Q: The target is a pyridoxamine 5'-phosphate oxidase N-terminal domain-containing protein from a Chloroflexota bacterium: MGEGRGLVHARLSPKEKRYLDRVRVCRIGTADRRGRPHVAPLCHAFDARSRTAYVATDGRTARNLRRRRTATLECDDYFEDWGRLRGIVAEVRARIVRRGPELDRAVQLLKKKFKQYRDYEFDDAIALRIKRVTSWGL

The starting nanobody, numbered sequentially like the target, is: EVQLVESGGGVVQPGGSLRLSCAASGFTGPFVPMYWYRQAAGIERELIATITPSGGANYVDSVKGRFTISRDNSENTMYLQMNSLRAEDTGLYYCARSNIANPGLLYWGQGTLVTVSS

This is the structural model for those sequences.
Amino acid sequence: MGEGRGLVHARLSPKEKRYLDRVRVCRIGTADRRGRPHVAPLCHAFDARSRTAYVATDGRTARNLRRRRTATLECDDYFEDWGRLRGIVAEVRARIVRRGPELDRAVQLLKKKFKQYRDYEFDDAIALRIKRVTSWGL
Amino acid sequence: EVQLVESGGGVVQPGGSLRLSCAASGFTGPFVPMYWYRQAAGIERELIATITPSGGANYVDSVKGRFTISRDNSENTMYLQMNSLRAEDTGLYYCARSNIANPGLLYWGQGTLVTVSS
């Protein structure tokens, strides 16, 4: 489980796409200019066609992503029956999405997945393009 | 780095009024929903009012018609006007704000005490 460095590369399997679409909260690992790590939870909405997870964030996560666009997204489920453990680790590249069709799409996906976003007014979003994945138990 | 600070609590007689304020600082990005909660001794925090960025307000039945939530986005401040106060309104009043990255998660203020007593 811990290594998770499967040879699966750019192409997401159907099971991986479904998991990314359904999983609710993931963790994102970012680093500042000196390489100091920061990990935070976040909510994402996945667009399978573009292999992109859209997020909204601020604070240290957003600051780090402006300076280092490479990051890691980790999603998993814990069960006391360890035979049921599952998750995904994805290397991603971040891009700021501003006013325009892509922002409209990102907002649509986020609001569809999370009713809690219904009344938010978004000025931007971050597109996390998935470059490489390793998954288990899916 | 982000902070919510409530003020305006105090001691008031039944039937009286108070105006609570919540000053937000350190937040960047979009305007998000904000909330007032209250907590009486020994019970869970209760959501009492919600306000959207555009000013749409919702209330629980126990405060409808007596409390008014409002916000000033240019000052990053939210308010709660409390009229016709009753003894059961006594408690700690908390300002809360939606987290942008995790919308089910809230930022919380420290609370301001409201005591309604004769």

A: All structures and outcomes here come from computed predictions, not from measurements.

Q: Would P103N, in the binder's CDR3, be a gain or a loss for binding?

A: A predicted loss, so the starting design remains the baseline. The replacement trades a rigid proline for a more flexible, polar asparagine. Neither version can be placed reliably on the target, so contacts cannot explain the drop.

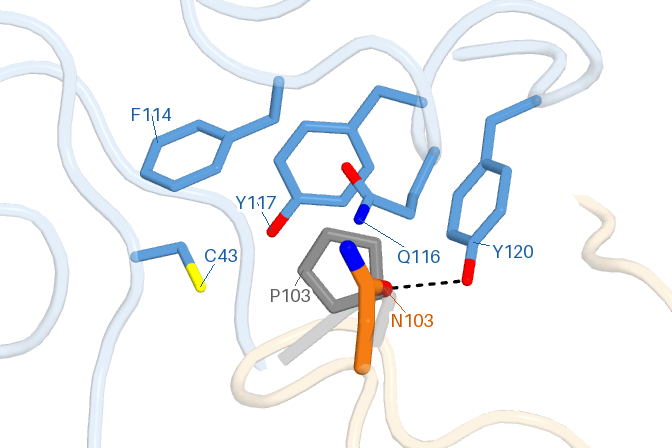
P103N is shown with the old side chain in gray, the new one in orange, and target residues C43, F114, Q116, Y117 and Y120 in blue. These views use one predicted model apiece and draw its polar contacts as dashes; the text counts only contacts that most of the models share.

Q: Should T52Y, in CDR2, be avoided?

A: Not necessarily; it's predicted to be neutral, and the baseline stays. The larger, aromatic tyrosine rests against the target's D119, whereas the threonine version has no dependable placement. That contact brings no evident advantage.

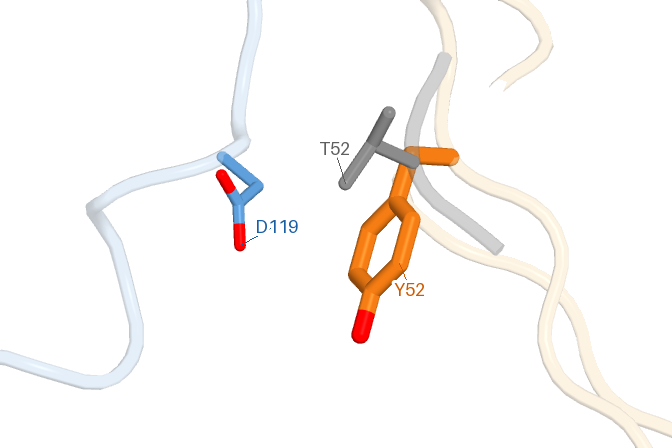
T52Y is shown with target residue D119.

Q: How would you describe the impact of F31Y/P53L on binding?

A: Negligible, by the prediction, and neither replacement is kept. The tyrosine in CDR1 only grazes the target's Y120 and E121, while the leucine in CDR2 lies against E121. The baseline's uncertain placement leaves no earlier contacts to compare.

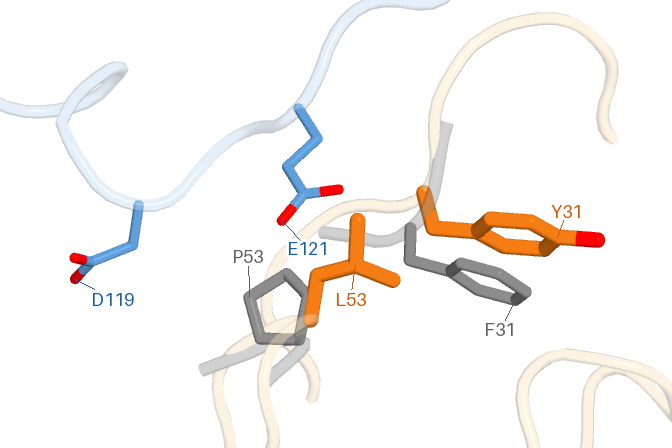
F31Y/P53L is shown with target residues D119 and E121.

Q: Does G104R, in CDR3, raise, lower or preserve binding?

A: It lowers predicted binding, so glycine stays. Arginine adds bulk and positive charge and allows fewer backbone shapes, but with neither version settling convincingly on the target, the cause is unclear.

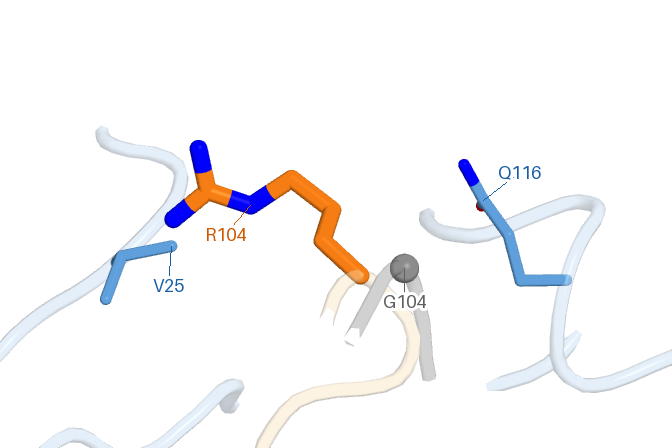
G104R is shown with target residues V25 and Q116.

Q: Would S98F hurt how this binder sticks to the target?

A: No, it's expected to have no real effect, and it isn't carried forward. Whether this CDR3 position holds a small hydroxyl or a large aromatic ring, the way the binder docks remains uncertain.

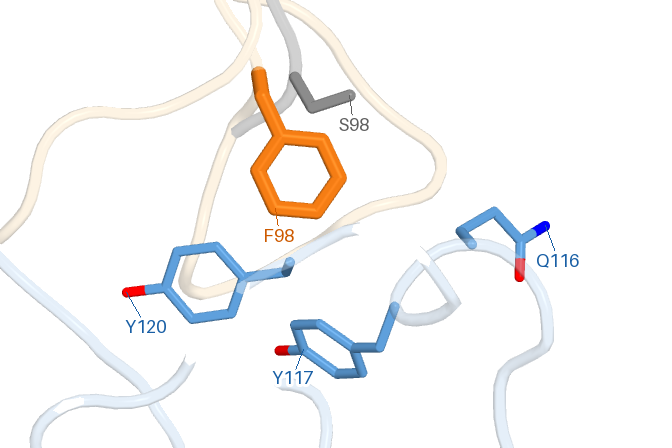
S98F is shown with target residues Q116, Y117 and Y120.

Q: Does F31I reduce the binder's affinity?

A: No, predicted affinity increases, and this design becomes the baseline. Where there was no reliable placement before, the binder's I31 now forms a backbone-to-backbone hydrogen bond with the target's E121. The side chain takes no part in that bond, so its role may be indirect: branched isoleucine could suit the required CDR1 shape better than aromatic phenylalanine or tyrosine.

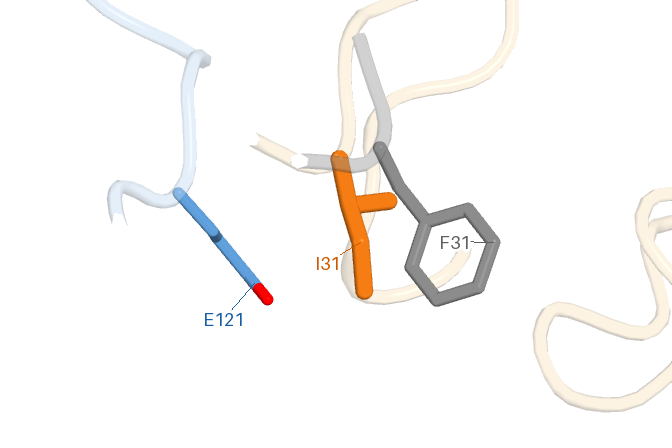
F31I is shown with target residue E121.

Q: Would N102L, in CDR3, be a gain or a loss?

A: A large predicted gain, and it joins the baseline. Asparagine sits against the target's P41 and hydrogen-bonds to its backbone. Leucine gives up that bond and nestles against the target's V25, P41 and L42. All three are nonpolar, so a hydrophobic side chain probably suits them better than an amide. The gain comes even though the binder's A101 also loses a backbone hydrogen bond to the target's Y117.

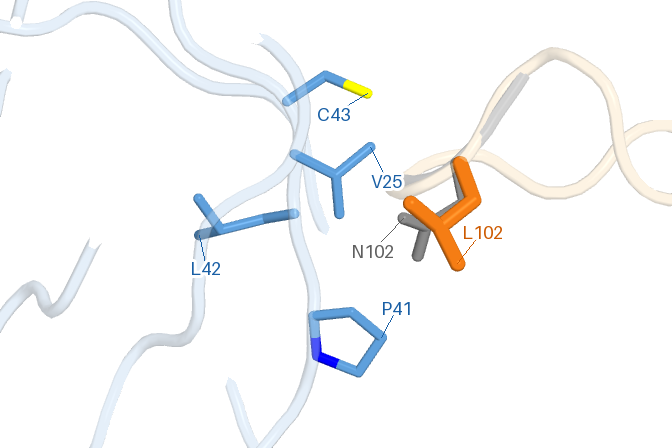
N102L is shown with target residues V25, P41, L42 and C43.

Q: Should N99Q/Y107W, both in CDR3, be avoided?

A: No, the pair boosts predicted binding, and both are carried forward. Glutamine keeps the backbone hydrogen bond that asparagine makes to the target's Y120. The binder's Y107 only brushes the target's D58, and tryptophan has no consistent target contact. These contacts don't explain the improvement, and neither replacement can be credited alone.

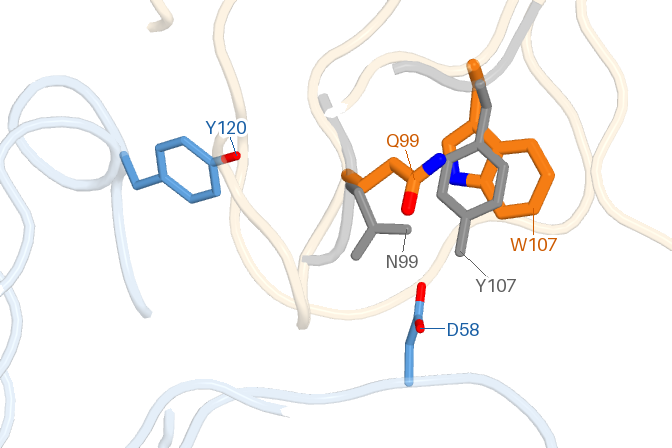
N99Q/Y107W is shown with target residues D58 and Y120.

Q: What impact does Q99F/A101V have on binding?

A: Negative, as modelled, so the baseline stands. Binder position 99 still bonds through its backbone to the target's Y120. Alanine at 101 fits against the target's L42 and T57 and shares a backbone hydrogen bond with C43, while valine keeps only the T57 contact. The binder's P103 also loses touch with C43. Valine's branching may crowd a close fit, though the phenylalanine could contribute too.

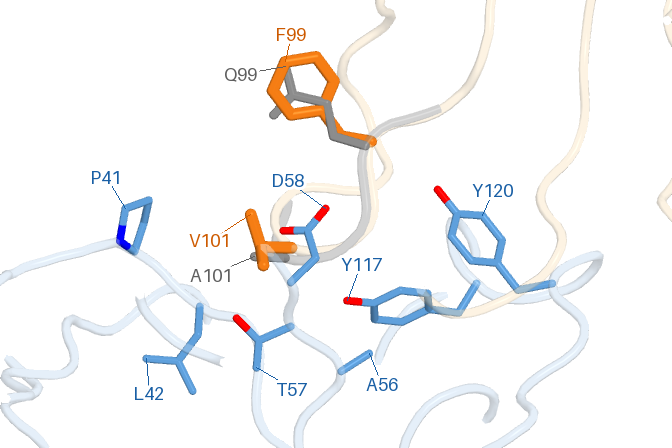
Q99F/A101V is shown with target residues including L42, T57, Y117 and Y120.

Q: Does V32G, in CDR1, raise, lower or preserve binding?

A: It lowers computed binding, so valine stays. Valine presses against the target's Y120, which glycine, lacking a side chain, hardly reaches. The binder's P30, P53 and P103 also lose contacts with the target's Y120, D119 and C43, respectively. New interactions appear, from the binder's S54 to the target's E121 and from the binder's S98 and I100 to Y120. They apparently cannot make up for the lost packing and a possibly looser loop.

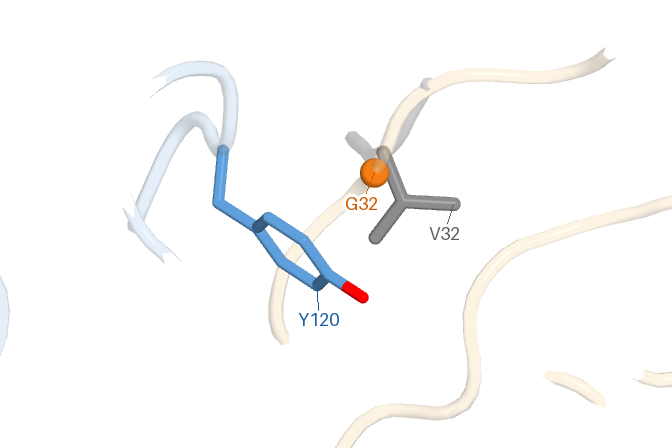
V32G is shown with target residue Y120.

Q: Would P53F/G104N hurt how the binder sticks?

A: Yes, it's predicted to hurt badly, and both are dropped. The binder's P53 lies against the target's D119 and E121, and phenylalanine reaches Y120 as well. Binder position 104 just skims the target's Q116 either way. Elsewhere, the binder's L102 gains contact with the target's L42, while the binder's P30 loses Y120. These shifts hardly account for so large a drop. Removing a proline and a glycine may disturb loop shapes, but their effects can't be separated.

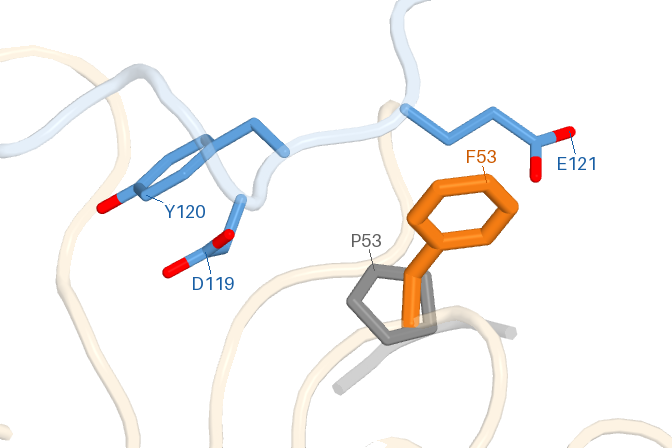
P53F is shown with target residues D119, Y120 and E121.

Q: Does A101P reduce affinity for the target?

A: Yes, predicted affinity falls sharply, so alanine stays. Proline still touches the target's L42 and gains a backbone hydrogen bond to Y117, but loses the T57 contact and the backbone pairing with C43. The binder's P30 also comes away from the target's Y120 and F122. Proline has no backbone NH and restricts the chain's shape, either of which could prevent the C43 bond.

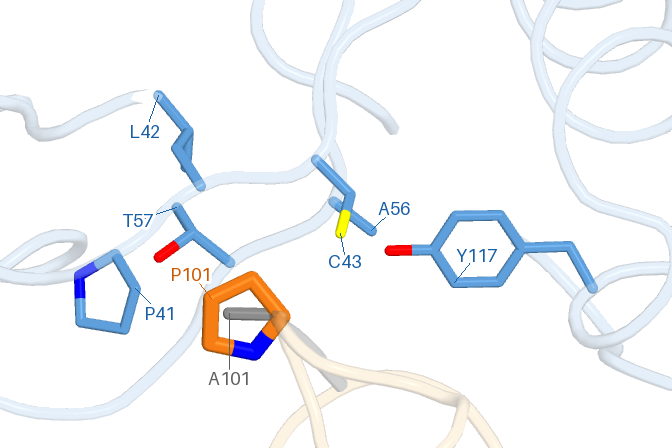
A101P is shown with target residues P41, L42, C43, A56, T57 and Y117.

Q: Would P30A/I31R, in CDR1, be a gain or a loss?

A: A predicted gain, making this the new baseline. Arginine keeps isoleucine's backbone bond to the target's E121, lies along that residue, and forms salt bridges with both E121 and D123. Alanine keeps proline's contact with the target's F122 but not Y120, and the binder's G29 gains a backbone-to-backbone hydrogen bond with D123. A positive charge plausibly suits this acidic stretch, though the improvement belongs to the pair.

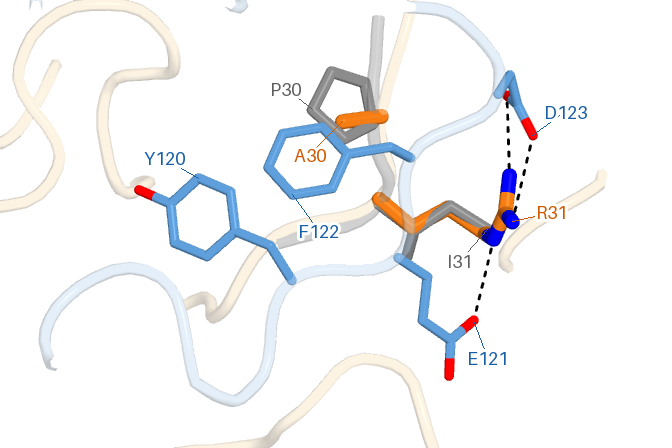
P30A/I31R is shown with target residues Y120, E121, F122 and D123.

Q: Should A101W/P103S be avoided?

A: Yes, modelled binding drops steeply, and the baseline is unchanged. Tryptophan touches the target's P41 and L42 and bonds through its backbone to Y117, but lacks alanine's T57 contact and C43 bond. Serine keeps proline's contacts with the target's Q116 and Y120 but not Y117. Between them, the binder's L102 loses the target's V25 and P41. The bulky ring may displace CDR3, although losing proline's rigidity could also matter.

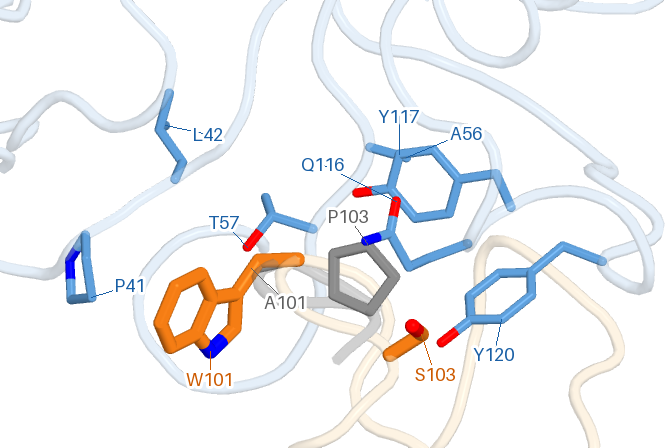
A101W/P103S is shown with target residues including P41, L42, T57, Q116, Y117 and Y120.

Q: How would you describe the impact of S98Y?

A: Negative, according to the prediction, so serine stays. Both residues sit against the target's Y120, while contact with the target's D119 passes from the binder's T52 to its P33. The larger ring may nudge neighboring loops. The similarly bulky S98F is neutral, but in a design that has no well-defined interface to disturb.

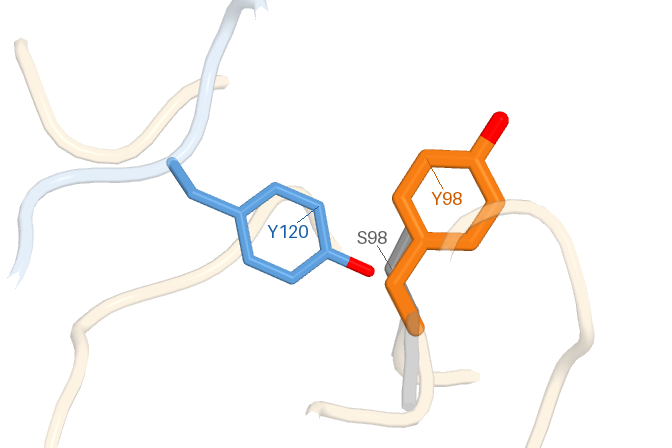
S98Y is shown with target residue Y120.

Q: Which design comes out best overall?

A: The one carrying P30A/F31R/N99Q/N102L/Y107W, which ranks far above the start and has a confidently predicted interface: EVQLVESGGGVVQPGGSLRLSCAASGFTGARVPMYWYRQAAGIERELIATITPSGGANYVDSVKGRFTISRDNSENTMYLQMNSLRAEDTGLYYCARSQIALPGLLWWGQGTLVTVSS

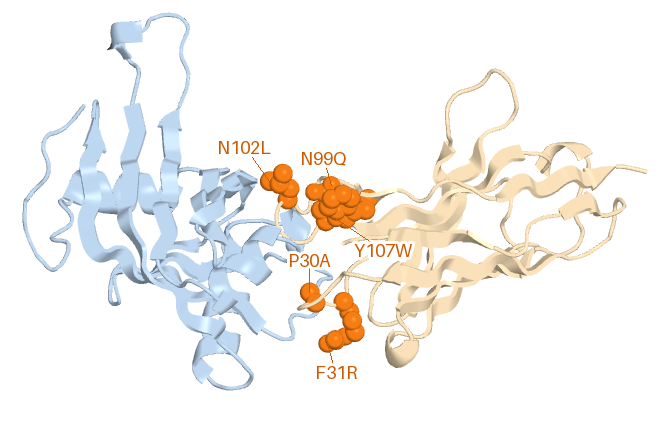
The whole final complex is shown with the target in pale blue, the binder in pale orange, and the side chains that differ from the start as orange spheres.

Q: What does this target want from a binder?

A: In CDR3, the predictions favor nonpolar side chains: leucine at 102 against the target's V25 and P41, isoleucine at 100 against its A56, T57 and D58, and proline at 103 against its Q116, Y117 and Y120. Binder position 101 does best as a small alanine, with its backbone bonded to the target's C43.

In CDR1, they favor alanine at 30 against the target's F122, together with a positive arginine at 31 facing its E121 and D123. The binder's G29 and R31 also pair their backbones with this acidic stretch. The target's Y120 is surrounded by the binder's compact V32, P33 and S98 and the backbone of Q99, while the binder's T52 and P53 cover the target's D119.

The predictions argue against proline at binder position 101, and probably larger residues there too, although those appear only in paired replacements. They also disfavor glycine at 32, tyrosine at 98, and the designs that replace the binder's P103 or G104.